Scientist: The target is a head decoration protein from Pseudomonadota: MKASFSTETHTPDSLIAGNAHLLVARKVTIDAGVLPRGAVLGKITSGGKYILSLQAADDGSQTPDAILAEPVDASGGDVVALAYFRGDFNTNALTIGTGHTAASITEGLRAKGITLITAQAA

The starting design is a 77-residue minibinder: SSLLERRRERNVRIYLRMFTRAFGKRMAKLSPEKREAVEREFRREALEAERAAGPRPLSEAEMLAIFMRVLARVKAR

Predicted structure:
């Protein structure tokens, strides 16, 4: 093992793929759901709250917009939580809502400054 | 057990809230009676599916499939 600062600090579920100094994060209101760190969020057009992005949604949230930075339990009502709006993220650590795939969301997220990095199985 | 059944009921409530919001435009086009039917029938069928799965909670995708089936059926009435 190298010096402590260079140990394998990226665990199997590490979300941030690198360039942590370029992350942009803000608080958002999560409207519903119980969601882990790494959930791919969409913005509800009316009111601007966030929810897991489902491809078939019809409220604006069908368009991926941010990555949830911390786990959230919004089952009892709205919860304010941190979300990333720019950064480089490991695809394998994302929670992607039904109807989307990593491939289908890559270019839309890239246009917003969110880059998905896919590590190859060795 | 009563703990497992309470988890099932909580899960069904969570997903119903998520889906009625995510599909709010489709829900808004239904009559009040049909909106009630979608919610009632989803709760029933999702809870039945949760029970049939044993101790395993259903995934978001499994719950969404139930919701979309119920929505299509009620819309068609």
């Amino acid at each position: 093992m190298k010096a402590s600062f260079s140990t394998e600090t990226h665990t199997p579920d590490s979300l941030i793929a690198g360039n942590a100094h370029l992350l942009v994060a803000r608080k958002v209101t999560i409207d519903a759901g119980v969601l882990p760190r790494g959930a791919v969020l969409g913005k509800i057009t009316s009111g601007g709250k966030y929810i897991l992005s489902l491809q078939a949604a019809d409220d604006g949230s069908q368009t991926p917009d941010a990555i949830l930075a911390e786990p959230v339990d919004a089952s009892g009502g709205d919860v304010v939580a941190l979300a990333y709006f720019r950064g480089d993220f490991n695809t394998n650590a994302l929670t992607i809502g039904t109807g989307h795939t990593a491939a289908s969301i890559t270019e839309g997220l890239r246009a917003k400054g969110i880059t998905l990095i896919t590590a190859q199985a060795a | 057990s009563s703990l497992l059944e309470r988890r099932r009921e909580r899960n069904v409530r969570i997903y119903l809230r998520m889906f009625t919001r995510a599909f709010g435009k489709r829900m808004a086009k239904l009559s009040p009676e049909k909106r009630e039917a979608v919610e009632r029938e989803f709760r029933r069928e999702a809870l039945e599916a949760e029970r049939a799965a044993g101790p395993r909670p259903l995934s978001e995708a499994e719950m969404l499939a139930i919701f979309m089936r119920v929505l299509a059926r009620v819309k068609a009435r």

Where do they meet?

Colleague: Mostly on target loops, along with the strand residues Ile51 and Leu52. The binder's first helix runs past the target's Asp31 to Val34 and reaches Leu54 and the loop from Ala56 to Asp58. Its third helix meets target Leu52 and Thr98. Every structure and outcome here is computed, with nothing measured. Each variant is compared with the template, meaning the best design so far.

Scientist: What does editing the binder's arginine 26 to tryptophan do?

Colleague: Predicted affinity is much lower. In the first helix, Arg26 forms a salt bridge with target Asp58 and a hydrogen bond to the target's Ala56 backbone. Trp26 loses both, though it still hydrogen-bonds to Asp58. A bulky, rigid ring may fit poorly beside this loop.

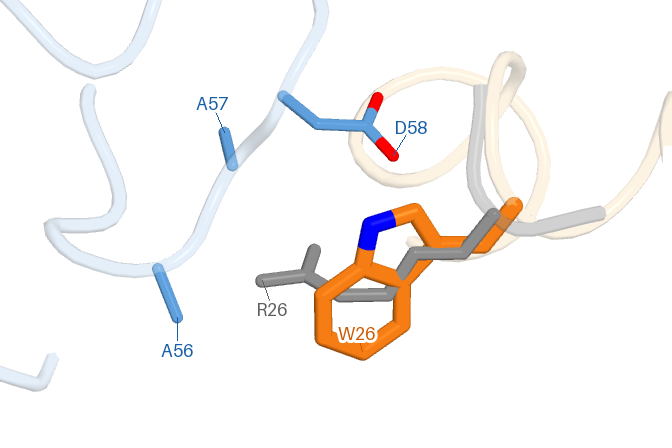
Arginine 26 to tryptophan near target Ala56, Ala57 and Asp58, with the old side chain gray, the new one orange and target residues blue. Each close-up shows one of several predicted models, with close polar atoms joined by dashes; the discussion ignores those that don't recur across predictions.

Scientist: How about isoleucine 14 to methionine with phenylalanine 23 to tyrosine?

Colleague: The pair is far inferior by the score. Both sit in the first helix, where Ile14 rests on target Gly33, Val34 and Ser75, and Phe23 on target Ala56 and Ala57. The variant has no reliable placement on the target, and this result cannot separate the edits.

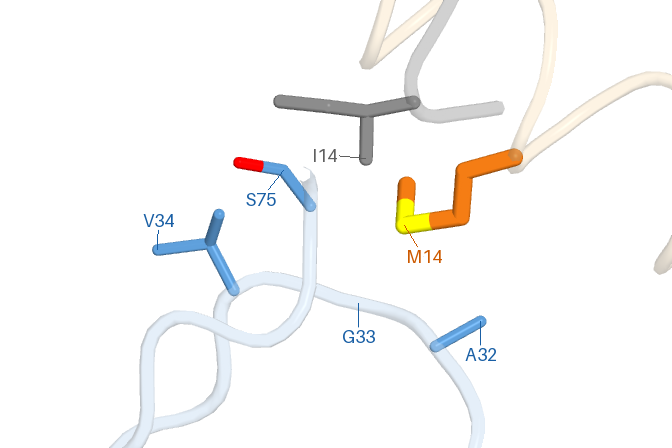
Isoleucine 14 to methionine beside target Gly33, Val34 and Ser75.

Scientist: And alanine 22 to serine?

Colleague: Predicted affinity is higher, so this becomes the template. Either residue, in the first helix, makes a backbone-to-backbone hydrogen bond with target Asp58. Elsewhere, binder Arg10 loses its hydrogen bond to target Ser75. A small hydroxyl may suit the polar surroundings, but the contacts don't explain the gain.

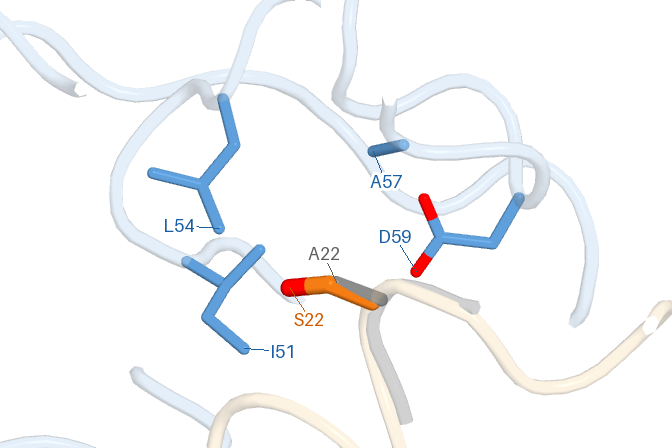
Alanine 22 to serine among target Ile51, Leu54, Ala57 and Asp59.

Scientist: What happens with alanine 61 to glutamine?

Colleague: Predicted affinity is essentially unchanged, and the template stays. Ala61, in the third helix, only grazes target Thr98, while the longer Gln61 lies against it. That extra contact apparently adds little.

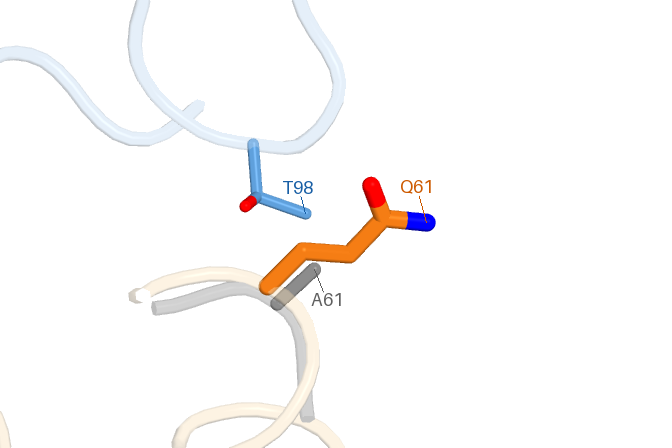
Alanine 61 to glutamine next to target Thr98.

Scientist: Take phenylalanine 23 to serine together with arginine 26 to histidine.

Colleague: That variant is inferior by the score, by a wide margin. Ser23 gives up the packing on target Ala56 and Ala57 and just brushes Asp58. His26 keeps only the backbone hydrogen bond to target Asp58. Binder Lys25 gains a bond to that residue's backbone, but the loop is less well covered, and either edit could be responsible.

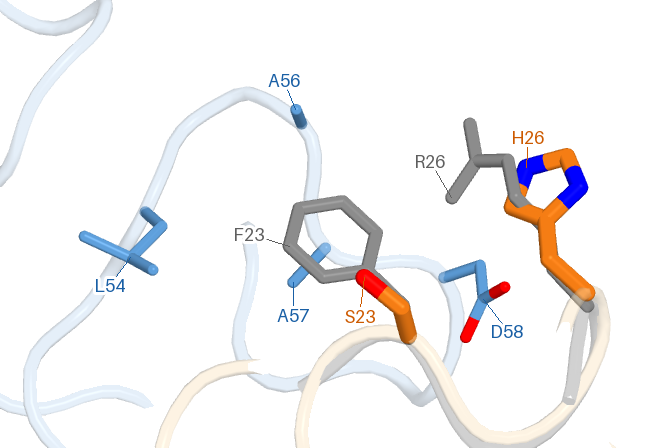
Phenylalanine 23 to serine and arginine 26 to histidine by target Ala56, Ala57 and Asp58.

Scientist: What about phenylalanine 19 to lysine?

Colleague: Predicted affinity is lower. Phe19, in the first helix, lies against target Leu54. Lys19 does too, and binder Arg17 gains a salt bridge to target Asp31. Still, a flexible chain with a charged tip is probably a poorer partner for leucine than a nonpolar ring.

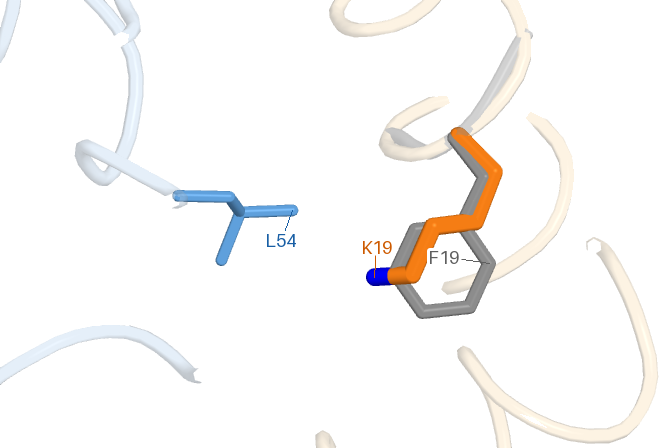
Phenylalanine 19 to lysine beside target Leu54.

Scientist: And phenylalanine 23 to histidine?

Colleague: It gives a much lower predicted affinity. His23 keeps the contact with target Ala57 but loses Ala56, while binder Arg10 regains its bond to target Ser75. The alanine methyl groups offer nothing to a polar ring's nitrogens, which may account for the drop.

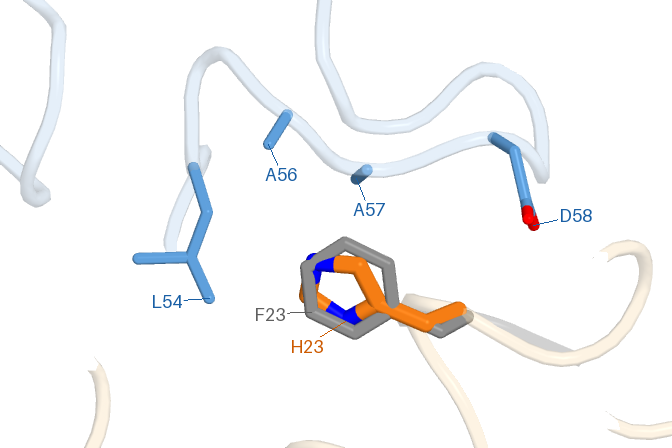
Phenylalanine 23 to histidine near target Leu54, Ala56, Ala57 and Asp58.

Scientist: How does serine 22 to aspartate fare with lysine 25 to alanine?

Colleague: By the score, it is far inferior. In the template, both first-helix residues bond to target Asp58 through their backbones, and Lys25 also leans on it. The variant's binding geometry is uncertain. Adding an acid and removing a positive charge near target Asp58 and Asp59 could cause repulsion, though neither edit is isolated.

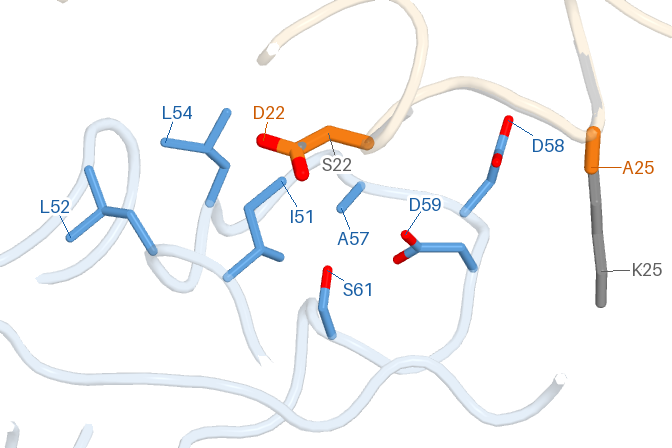
Serine 22 to aspartate and lysine 25 to alanine, overlaid on the template's pose near target Ala57, Asp58 and Asp59.

Scientist: What does phenylalanine 19 to glutamate do?

Colleague: Predicted affinity is far lower, and no dependable pose emerges. The edit replaces the ring against target Leu54 with a carboxylate. Taken with the lysine result, this suggests that charge of either sign is unwelcome here, with the shorter, acidic side chain tolerated less.

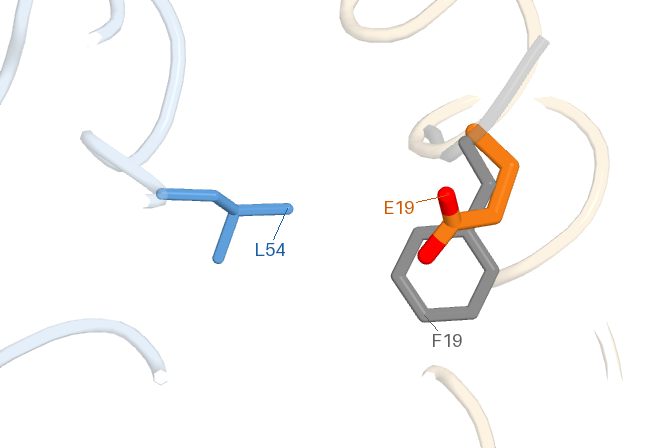
Phenylalanine 19 to glutamate, superimposed on the template's pose beside target Leu54.

Scientist: And phenylalanine 23 to tyrosine on its own?

Colleague: This is greatly inferior by the score. Tyr23 still covers target Ala56 and Ala57. Elsewhere, binder Arg21 stops packing against target Asp31, and binder Arg10 recovers its bond to target Ser75. Those shifts hardly explain so large a loss, though the hydroxyl may be awkward in a nonpolar spot. This edit alone could account for the earlier result with Met14.

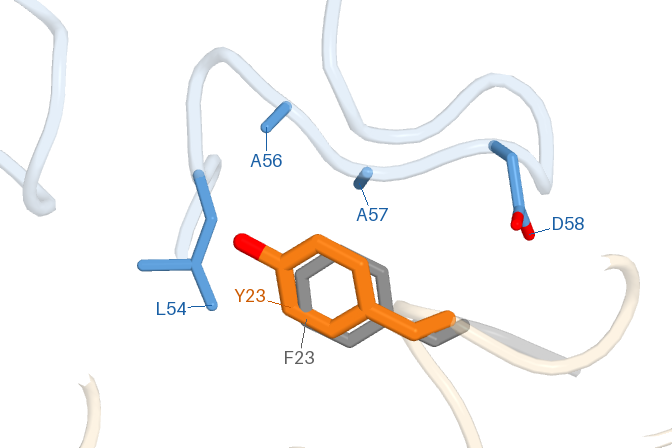
Phenylalanine 23 to tyrosine near target Leu54, Ala56, Ala57 and Asp58.

Scientist: What about arginine 21 to aspartate plus glutamate 60 to tyrosine?

Colleague: Predicted affinity is much lower. Arg21, in the first helix, forms a salt bridge with target Asp31. Glu60, in the third, touches target Leu52 and hydrogen-bonds to Thr98. The variant cannot be placed with confidence. An acid facing Asp31 would plausibly be repelled, but the tyrosine may contribute too.

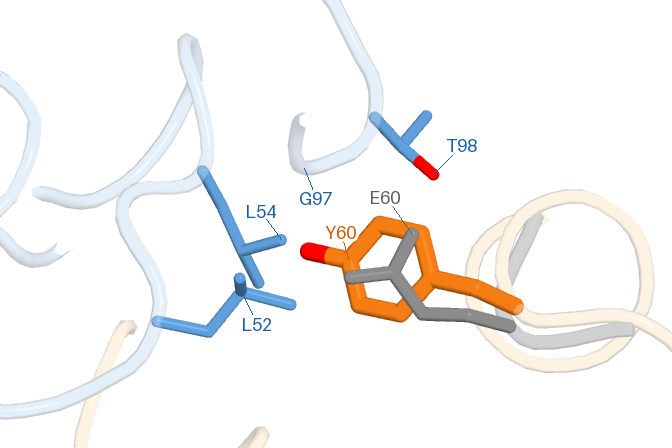
Glutamate 60 to tyrosine, laid onto the template's pose near target Leu52, Gly97 and Thr98.

Scientist: How about arginine 26 to aspartate with alanine 61 to leucine?

Colleague: The combination is far inferior by the score. Asp26 keeps the backbone bond to target Asp58, but like charges now sit where the salt bridge was. Leu61 rests on target Thr98, as glutamine does with little effect. Repulsion is therefore the likelier cause, although the edits come together.

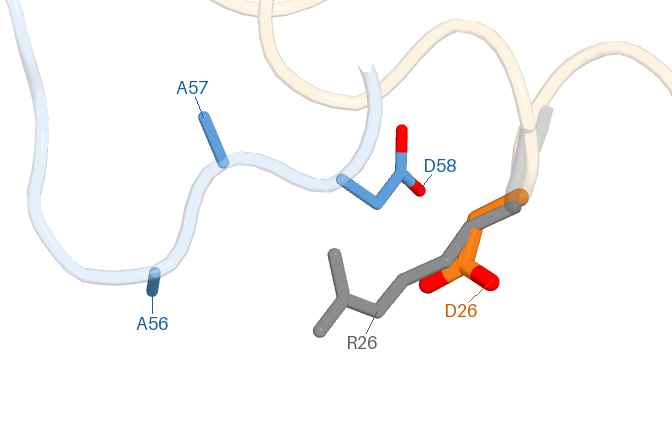
Arginine 26 to aspartate beside target Ala56, Ala57 and Asp58.

Scientist: And glutamate 60 to tyrosine with alanine 61 to serine?

Colleague: Here predicted affinity is lower by a large amount. Tyr60 still touches target Leu52 and finds a hydrogen bond to the target's Val34 backbone, but loses both bonds to Thr98. Ser61 skims target Thr98 just as alanine does. I suspect the lost bonds, without being able to rule out the serine.

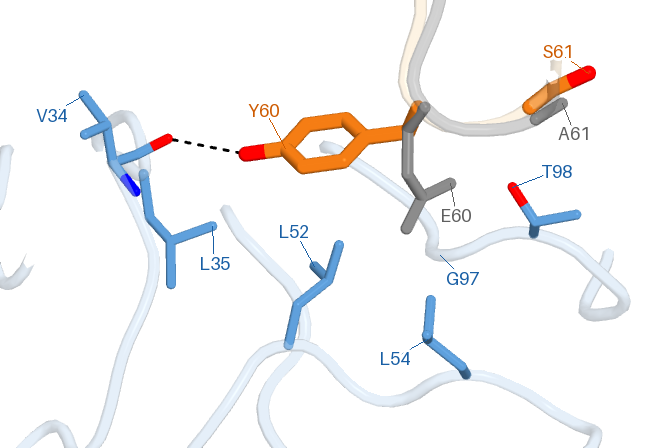
Glutamate 60 to tyrosine and alanine 61 to serine near target Val34, Leu52 and Thr98.

Scientist: What happens with phenylalanine 23 to methionine?

Colleague: It is about level by the score, so the template keeps Phe23. Met23 packs against target Ala56, and binder Ser22 picks up the contact with target Ala57. Since histidine and tyrosine fare so much worse, nonpolar character seems to matter more here than an aromatic ring.

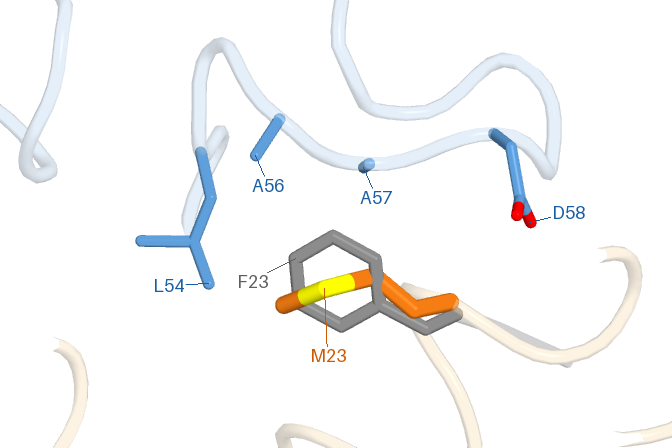
Phenylalanine 23 to methionine near target Leu54, Ala56, Ala57 and Asp58.

Scientist: And arginine 21 to asparagine?

Colleague: The predicted affinity is lower. Asn21 hydrogen-bonds to target Asp31, replacing arginine's salt bridge and packing. Binder Met18 also loses contact with target Leu52, while binder Arg10 regains its bond to target Ser75. A short, neutral amide probably holds this aspartate less well than a long, positive side chain.

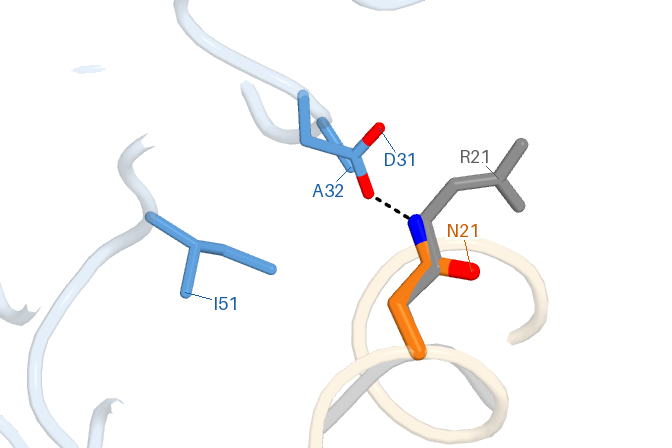
Arginine 21 to asparagine by target Asp31, Ala32 and Ile51.

Scientist: Consider isoleucine 14 to serine with serine 22 to arginine.

Colleague: That is far inferior by the score, with no trustworthy model of the complex. Ser14 removes most of the nonpolar bulk that lies on target Gly33, Val34 and Ser75. Arg22 puts a long side chain where the binder's backbone approaches target Asp58. Lost packing or crowding could each explain it.

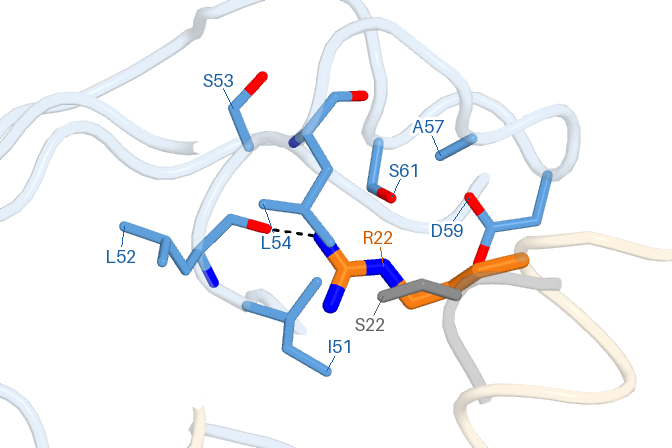
Serine 22 to arginine among target Ile51, Leu54, Ala57 and Asp59.

Scientist: What about lysine 25 to glycine with arginine 26 to serine?

Colleague: Predicted affinity is higher, and both edits enter the template. Gly25 and Ser26 keep their backbone hydrogen bonds to target Asp58. The salt bridge, both old side chains' packing on Asp58 and the bond to target Ala56 are gone, but serine adds a hydrogen bond to Asp58. Binder Phe23 now also touches that aspartate, and binder Arg17 gains a salt bridge to target Asp31.

Small residues may let the backbone settle around Asp58, though neither edit can be credited alone. The salt bridge from position 26 is evidently dispensable in this setting.

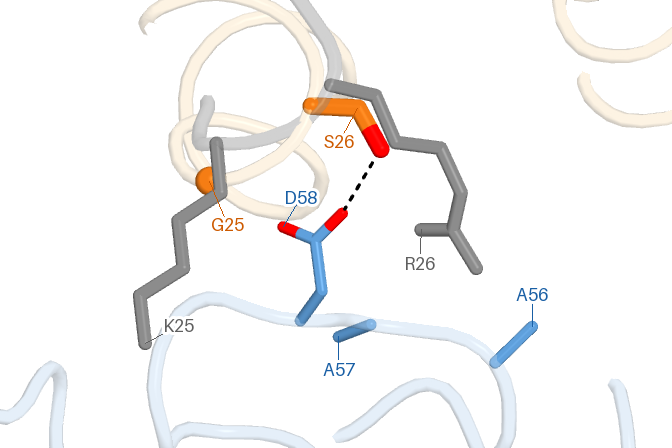
Lysine 25 to glycine and arginine 26 to serine beside target Ala56, Ala57 and Asp58.

Scientist: And glutamate 60 to asparagine?

Colleague: It is inferior by the score, and Glu60 stays. Glutamate hydrogen-bonds to both the backbone and side chain of target Thr98, whereas Asn60 makes only glancing contact with Thr98 and Leu52. The shorter, neutral side chain seems unable to reproduce those bonds.

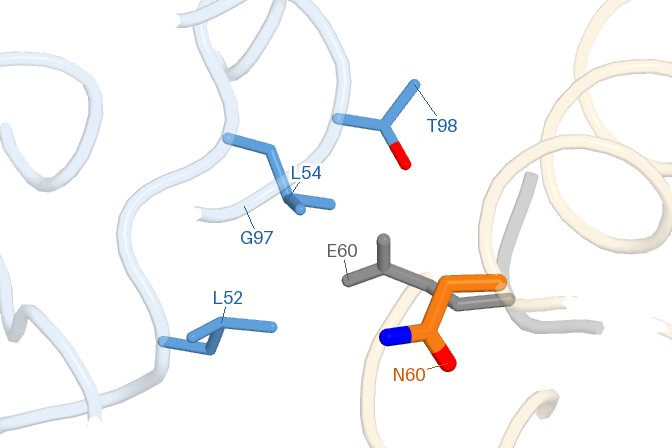
Glutamate 60 to asparagine near target Leu52, Gly97 and Thr98.

Scientist: Which design is best overall?

Colleague: The one carrying alanine 22 to serine, lysine 25 to glycine and arginine 26 to serine. Its predicted affinity is far higher than the starting design's, and its interface is modelled with confidence. Its sequence is: SSLLERRRERNVRIYLRMFTRSFGGSMAKLSPEKREAVEREFRREALEAERAAGPRPLSEAEMLAIFMRVLARVKAR

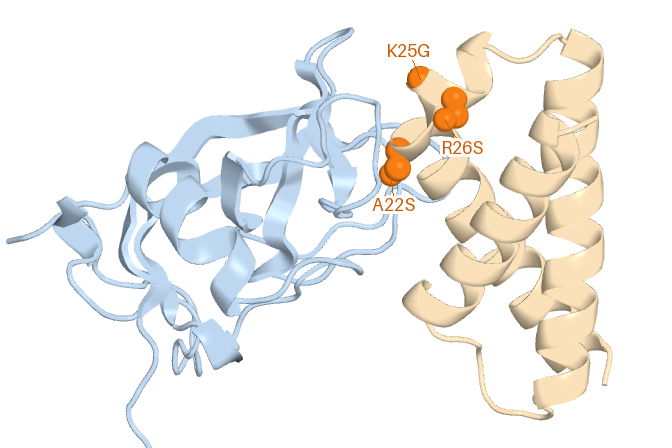
The final complex, with the target pale blue, the binder pale orange and side chains that differ from the start as orange spheres.

Scientist: So what does this target want from a binder?

Colleague: The predictions favor holding target Asp58 with backbone hydrogen bonds from binder positions 22, 24, 25 and 26, best with serine at 22 and 26 and glycine at 24 and 25. They favor nonpolar side chains alongside: phenylalanine at 19 against target Leu54, and phenylalanine or methionine at 23 by the target's Ala56 and Ala57.

Binder Arg21 is preferred opposite target Asp31, and binder Glu60 opposite target Thr98, while position 61 accepts alanine or glutamine. The binder's Ile14, Met18 and Leu64 add packing, and its Arg17 pairs with target Asp31 and Asp78, though no single edit tests these four.

The predictions argue against charge at binder position 19, polar rings at 23, tryptophan at 26, and asparagine at 21 or 60. Less certainly, because the evidence comes from paired edits, they disfavor arginine at 22, tyrosine at 60, and acids at 21, 22 or 26, close to the target's own aspartates.